The target was a DUF779 domain-containing protein from Helicobacter. Its site combined helix, strand and loop, and the starting binder was a 63-residue minibinder that faced it with two helices.

Target sequence: MRVLLMGVPKVILTEEARALIQELKASHPDFIFYQSCGCCDGSVVYVYDRADFKLGDNDICLGSVGGVEFYMHKNQYAYQKHTQLILSVKPIEASEYSLEYGMGKSFEIKSRLFTSEELKAIEQEII

Starting binder: HEELAEEIRVELRMFRFNARQFRELLEQALDSGDPEEALRVIRAFAEVLRTFVEFLEEVLRRQ

The two are predicted to dock like this:
Amino acid sequence: MRVLLMGVPKVILTEEARALIQELKASHPDFIFYQSCGCCDGSVVYVYDRADFKLGDNDICLGSVGGVEFYMHKNQYAYQKHTQLILSVKPIEASEYSLEYGMGKSFEIKSRLFTSEELKAIEQEII
Amino acid sequence: HEELAEEIRVELRMFRFNARQFRELLEQALDSGDPEEALRVIRAFAEVLRTFVEFLEEVLRRQ
Repeated sequence: MRVLLMGVPKVILTEEARALIQELKASHPDFIFYQSCGCCDGSVVYVYDRADFKLGDNDICLGSVGGVEFYMHKNQYAYQKHTQLILSVKPIEASEYSLEYGMGKSFEIKSRLFTSEELKAIEQEII
Repeated sequence: HEELAEEIRVELRMFRFNARQFRELLEQALDSGDPEEALRVIRAFAEVLRTFVEFLEEVLRRQ
């Protein structure tokens, strides 16, 4: 392995998000994350039971966090190549369309710009 | 055309969401007193804007 940064993940999670994932798995053993471009209720990331959500041909997997796959539409990904997504928790009730609804907290996405070195490593991984 | 207008609206929502996120990143860089980071943020946003412009050019070509 040369100077490549292996495992520069597109999506990472906080310890609070890891804990919420584990809580949710007790009742819902097979779910996914889907990040939308936002909505009127301010929700950005949704948690869907895999059986209840049909992934389209234009949805891409950005990786797994806490053993859970994270998806996004490829067109939205085109706007987000330069940022790392940080799956976090806010102390606000989830959208009723998201599986964590009723738990008094919800997942949220924060962003940071990749460093110049991280971006270089990501470009080399494509090759 | 109604389908064309809806396609543009969907893309605009994606662009606006990302523009807001980059505004927040720029504010963080400025608040930290890091002008080189602020420039990196602006350069990355230029790519976001380019993506939206390319979309609009493609849509107009279909006319």

On the target, a helix bearing N75, Q76 and Y79, with Q80 just past its end, lay between two patches, one around C37, S43 and H73, the other around H82, T83 and S111 to S116. All structures and binding outcomes here were computed, not measured. Each round altered the best design so far, called the template.

Round 1 made F15->E, N18->D, V41->S and F52->Y in the binder. F15, N18 and F52 had rested on target Y79, N18 had hydrogen-bonded to target Q80, and V41 had grazed target L113. The predicted effect was much weaker binding. The variant could not be placed reliably, perhaps because two carboxylates were costly to bury beside an aromatic ring.

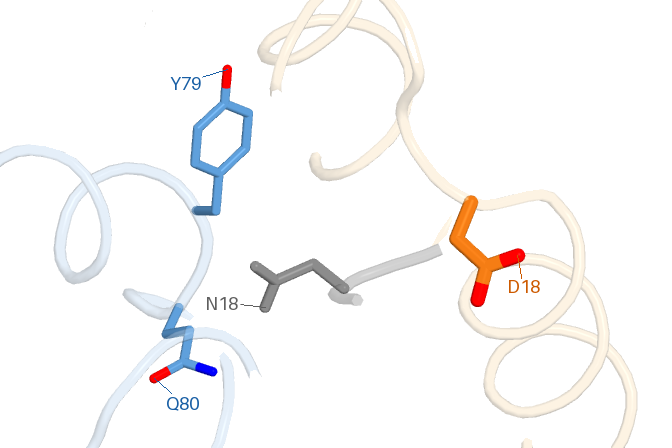
N18->D is shown near target Y79 and Q80, with the variant laid onto the template's pose, the old side chain gray, the new orange and target residues blue. These views use one predicted model apiece and draw its polar contacts as dashes; only those that persist from model to model count as bonds in the text.

Round 2 tried F17->W, F22->H, R40->K and F52->Y. F17 had touched target C37 and V44, F22 and F52 had bordered target Y79, and R40 had engaged target L113 to S116. The prediction was that binding stayed about the same, and the template was kept. W17 reached target I109 while K40 lost the arginine's hydrogen bonds, so gains and losses may have cancelled.

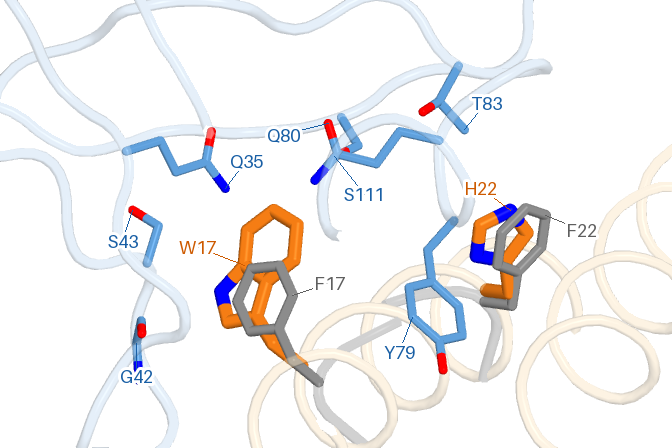
F17->W and F22->H are shown with target G42, S43, Y79 and T83.

Round 3 combined N18->V, R40->A, V41->F and A44->Q. N18 had contacted target Y79 and Q80, R40 and more faintly V41 had met target L113, and A44 had lain against target H82. Once these were made, the predicted interaction was severely undermined. No dependable complex emerged, possibly because the larger residues at binder positions 41 and 44 crowded the interface.

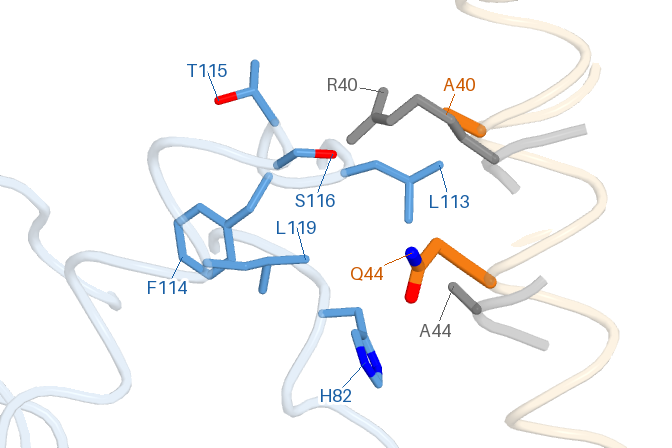
R40->A and A44->Q are shown with target H82 and L113 to S116.

Round 4 made N18->V, Q21->M and F22->Y. N18 and Q21 had hydrogen-bonded to target Q80 and S111 respectively, and F22 had brushed target Y79, T83 and L113. The predicted effect was stronger binding, and the variant became the template. V18 lay against target Y79 and Q80, Y22 settled on target T83, and M21 made only glancing contact. Closer packing seemingly outweighed the lost hydrogen bonds, which often gain little when water competes for them.

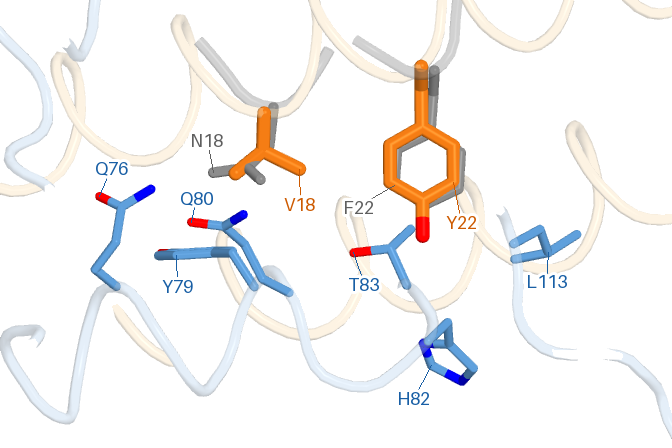
N18->V and F22->Y are shown with target Y79, Q80 and T83.

Round 5 introduced V10->F, M14->L, V48->A and T51->I. V10 had grazed target C37, M14 had spanned target C37, H73, N75, Q76 and Y79, and V48 and T51 had touched target Y79. These were expected to strengthen binding, and all were carried forward. F10 took over the contact with target H73, L14 kept the methionine's other partners, and A48 and I51 stayed on target Y79. Binder Y22 also gained a hydrogen bond to that residue's backbone. A better nonpolar fit was plausible, though no single substitution could be credited.

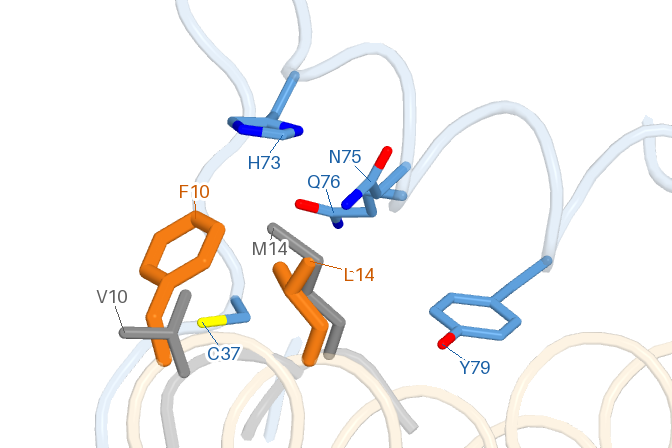
M14->L and V10->F are shown with target C37, H73, N75, Q76 and Y79.

Round 6 tried F10->Y, F17->R, V41->L and A44->G, at residues that had met target H73, C37, L113 (faintly) and H82, respectively. With these in place, the modelled interaction was greatly weakened. Y10 shifted to target C37, R17 met target S43 and L41 reached target L113, but G44 scarcely touched target H82 and binder A48 left target Y79. Glycine may have both removed useful packing and loosened the helix.

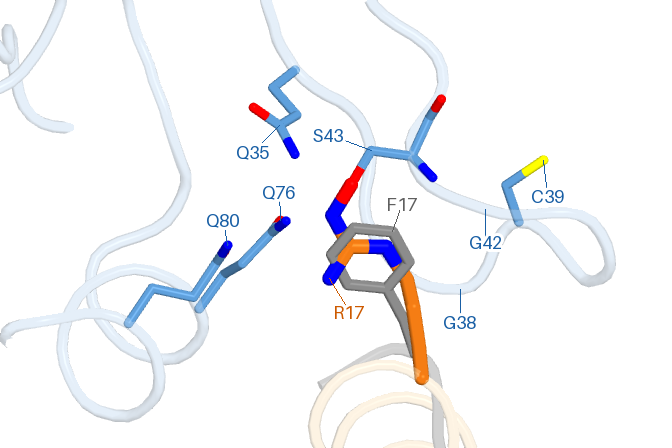
F17->R is shown with target C39, G42 and S43.

Round 7 made E2->P, V18->Y, L25->M and V41->A. E2 had no lasting partner, V18 had rested on target Y79, L25 had skimmed target T83 and S111 to L113, and V41 had grazed target L113. The computed effect was stronger binding, and this became the template. Y18 packed against target Q76, Y79 and Q80 and hydrogen-bonded to both glutamines, while M25 lay along target S111, R112 and L113. P2 and A41 added no contacts. The gain therefore probably came from tyrosine, whose ring and hydroxyl suited a mixed aromatic and amide surface, together with methionine's longer reach.

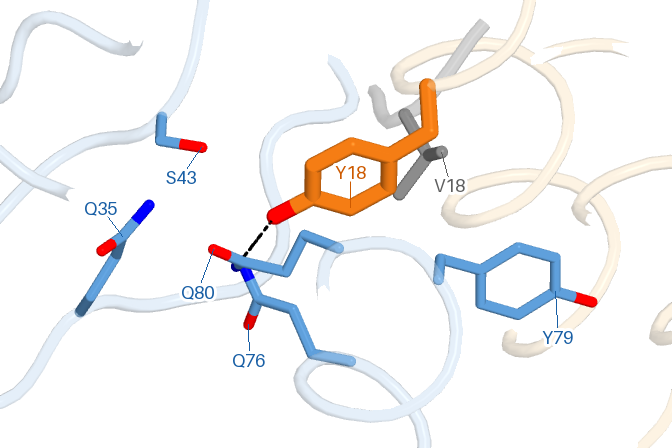
V18->Y is shown with target Q76, Y79 and Q80.

Round 8 combined E11->Y, L14->V, F17->H and A48->L. E11 had hydrogen-bonded to target N75 and Y79, L14 had touched both, F17 had covered target G42 and S43, and A48 had met target Y79. The prediction was that these weakened binding sharply. Y11 kept only the bond to target N75, V14 no longer reached that residue, and binder F10 left target H73. The altered side-chain sizes may have disturbed the seating of the first helix.

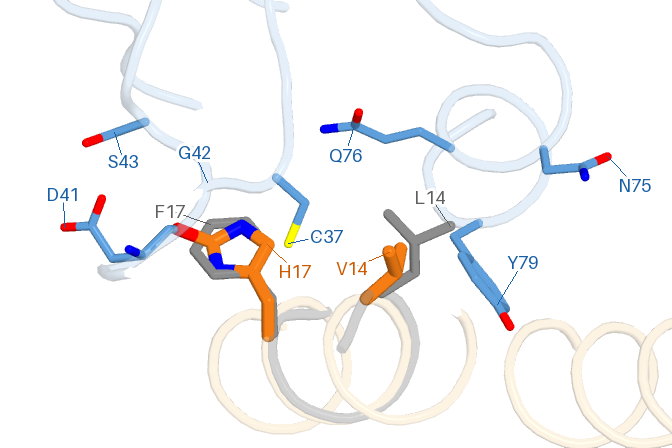
L14->V and F17->H are shown with target C37, G42, S43 and N75.

Round 9 introduced Y22->S, M25->Q and A44->R. Y22 had bonded to the backbone of target Y79 and touched target T83 and L113, M25 had lined target S111 to L113, and A44 had met target H82. Once these were made, the computed interaction was badly undermined. S22 lost steady contact and Q25 only skimmed the strand. R44 reached target T83 and L113 but apparently could not replace the lost packing.

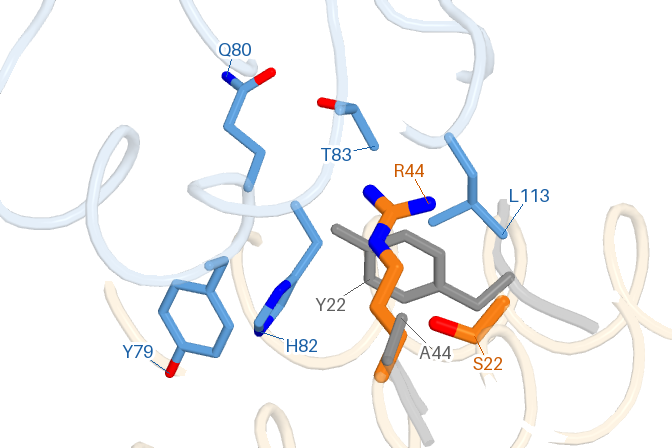
A44->R and Y22->S are shown with target Y79, H82, T83 and L113.

Round 10 made F15->Y, Y18->L, R40->Y and E47->S. F15, R40 and E47 had touched target Y79, T115 and H82 respectively, and Y18 had bonded to target Q76 and Q80. The expected effect was weaker binding. Y15, Y40 and S47 kept those partners, whereas L18 packed against target Y79 and Q80 without hydrogen bonds. The missing hydroxyl was the most evident candidate for the loss.

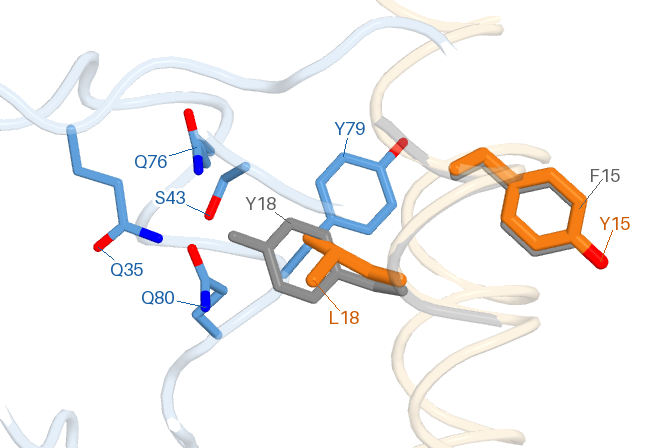
Y18->L and F15->Y are shown with target Q76, Y79 and Q80.

Round 11 tried L14->Y, F15->H and Y18->D. All three old residues had lain against target Y79, and L14 and Y18 also against target Q76. Binding was predicted to weaken greatly. No trustworthy arrangement was found, and a bulky ring and a new charge may both have fitted poorly into this closely packed patch.

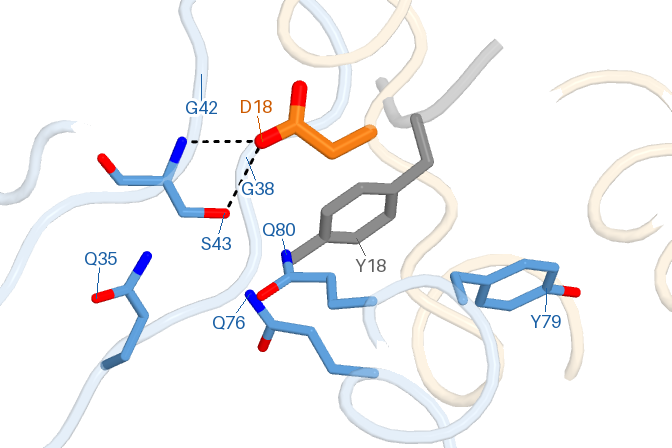
Y18->D is shown with target S43, Q76, Y79 and Q80.

Round 12 combined Y18->P, M21->L and A48->H. Y18 had bridged target Q76 and Q80, M21 had touched target S111, and A48 had met target Y79. After these substitutions, the predicted interaction was far weaker. L21 and H48 kept their partners, but P18 made no hydrogen bonds, and binder E11 lost its bond to target N75. Proline, lacking a backbone amide hydrogen, probably also strained the helix.

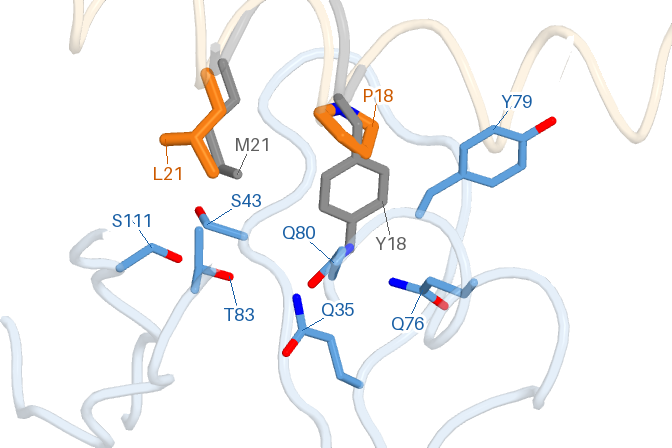
Y18->P and M21->L are shown with target Q76, Y79, Q80 and S111.

Round 13 introduced E11->L, R13->P and Y18->G. E11 and Y18 had hydrogen-bonded to the target helix, and R13 had rested on target C39. The modelled effect was much weaker binding. The three new residues made little or no contact, and binder F15 and Y22 lost packing as well. Proline and glycine in one helix plausibly compounded the loss of polar anchors.

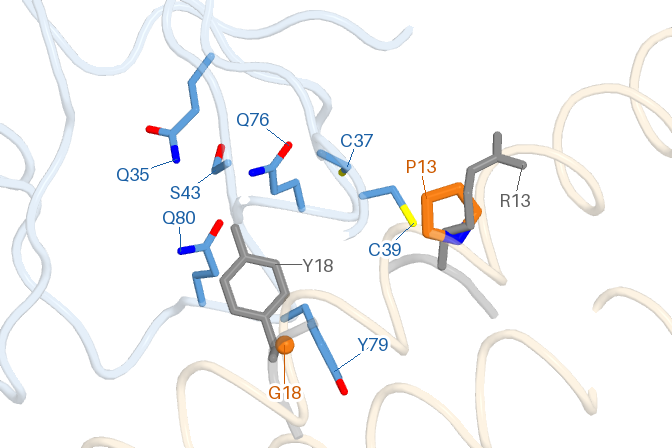
Y18->G and R13->P are shown with target C37, C39, Q76, Y79 and Q80.

Round 14 made Y18->T, Y22->M, A48->L and I51->V. Both tyrosines had hydrogen-bonded to the target, A48 had touched target Y79, and I51 target A78 and Y79. These substitutions were expected to weaken binding. L48 and V51 kept their contacts, while T18 retained only target Y79 and M22 only target L113. The lost rings and hydroxyls offered the simplest explanation.

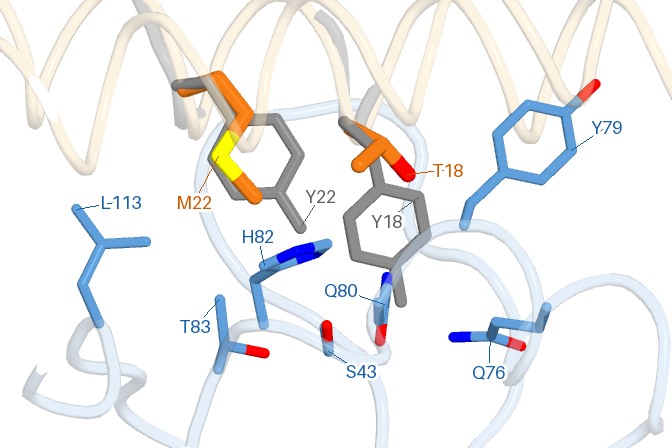
Y18->T and Y22->M are shown with target Q76, Y79, Q80, T83 and L113.

Round 15 tried L14->K, Y22->V, M25->Y and A41->H. L14 had sat between target C37 and the target helix, Y22 and M25 had covered target L113, and A41 had brushed it. Once these were made, the modelled interaction was severely undermined. The binder's position was uncertain, but burying a lysine charge where leucine had fitted was one possible cause.

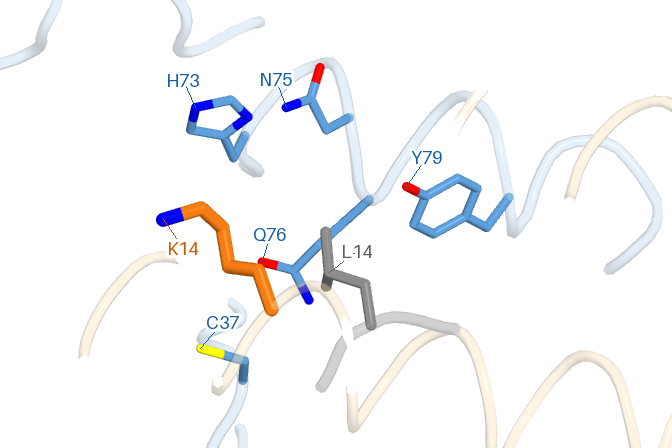
L14->K is shown with target C37, N75, Q76 and Y79.

Round 16 combined F10->I, L14->V, F15->N and A41->R. F10 had touched target C37 and H73, L14 and F15 had met target Y79, and A41 had grazed target L113. The predicted effect was a large loss of binding. No reliable complex resulted, perhaps because three smaller side chains stripped too much nonpolar surface from the first helix.

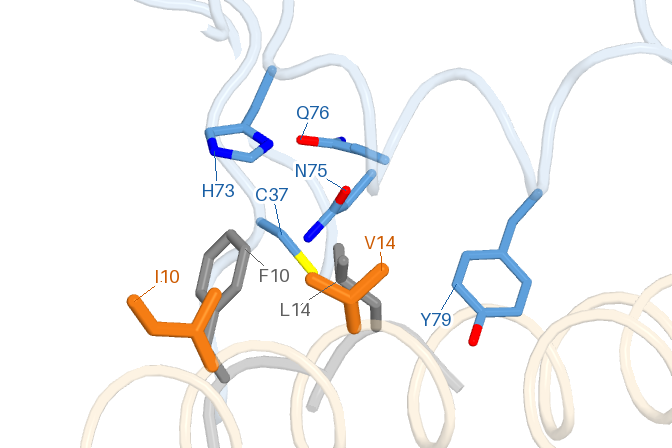
L14->V and F10->I are shown with target C37, H73 and Y79.

Round 17 introduced M21->E, Y22->E, R40->Y and F52->H. M21 had touched target S111, Y22 target Y79, T83 and L113, and R40 target T115, while F52 had skimmed target Y79. The prediction was that binding fell steeply. The variant found no well-defined placement. Adjacent glutamates may have resisted burial, and histidine may have unsettled the binder's own packing.

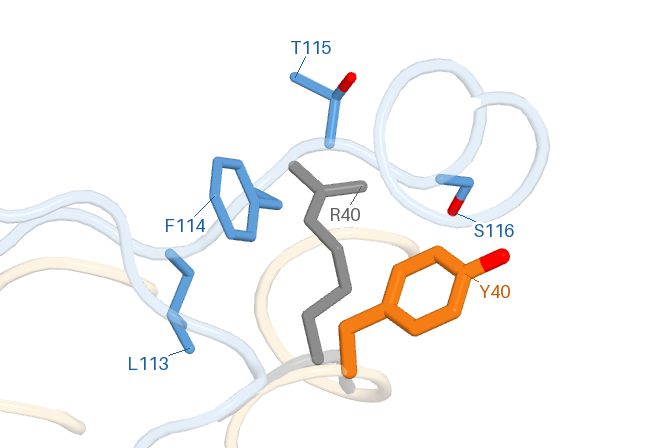
R40->Y is shown with target L113 to S116, the variant laid onto the template's pose.

Round 18 made E11->A, Y22->L, R40->G and A48->E. E11 and Y22 had hydrogen-bonded to target Y79, A48 had lain against it, and R40 had touched target T115. With these in place, the computed interaction was far weaker. No credible pose remained to inspect, though removing two hydrogen-bonding partners of target Y79 while adding a charge beside it was probably costly.

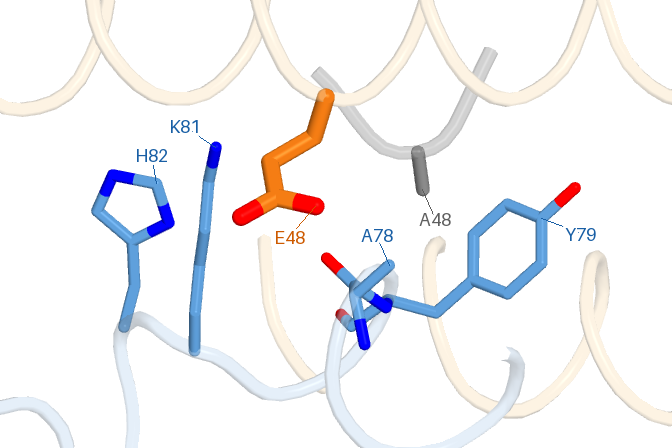
A48->E is shown with target A78, Y79, K81 and H82.

Round 19 tried F10->I, L14->M and Y18->L. F10 had covered target C37 and H73, L14 had linked target C37 with the target helix, and Y18 had bonded to target Q76 and Q80. The expected effect was much weaker binding. I10 had no steady partner, M14 traded target C37 for H73, and L18 packed without hydrogen bonds. Nonpolar character alone apparently could not replace the two aromatic residues.

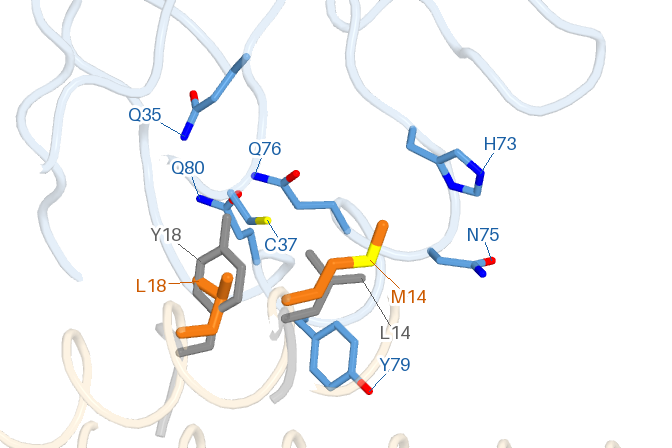
L14->M and Y18->L are shown with target C37, H73, Q76, Y79 and Q80.

The best design overall was the template from round 7, predicted to bind far better than the starting binder. It carried N18->V, Q21->M and F22->Y from round 4, with position 18 later changed again, V10->F, M14->L, V48->A and T51->I from round 5, and E2->P, V18->Y, L25->M and V41->A from round 7.

Final binder: HPELAEEIRFELRLFRFYARMYREMLEQALDSGDPEEALRAIRAFAEALRIFVEFLEEVLRRQ

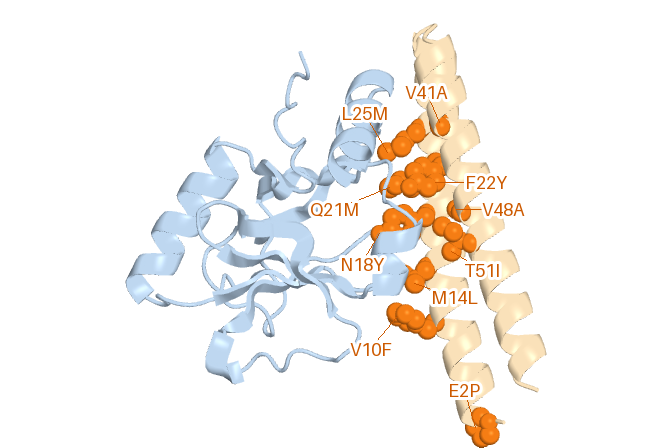
The whole final complex is shown with the target pale blue, the binder pale orange and side chains that differ from the start as orange spheres.

The predictions favored a binder that surrounded target Y79 with nonpolar side chains, namely L14, F15, A48 and I51, and secured that packing with hydrogen bonds. Binder E11 bonded to target N75 and Y79, Y18 to target Q76 and Q80, and Y22 to the backbone of target Y79. At the edges, they favored an aromatic ring at binder position 10 for target C37 and H73, a long, flexible nonpolar chain at 25 for target S111 to L113, and alanine at 44 against target H82.

Because substitutions always came in groups, each preference remained an inference. On that basis, the predictions argued against giving up the binder's tyrosines at 18 and 22, placing charges at 14, 15, 18, 22 or 48, enlarging 41, 44 or 48, and putting proline or glycine into the helical stretches that faced the target.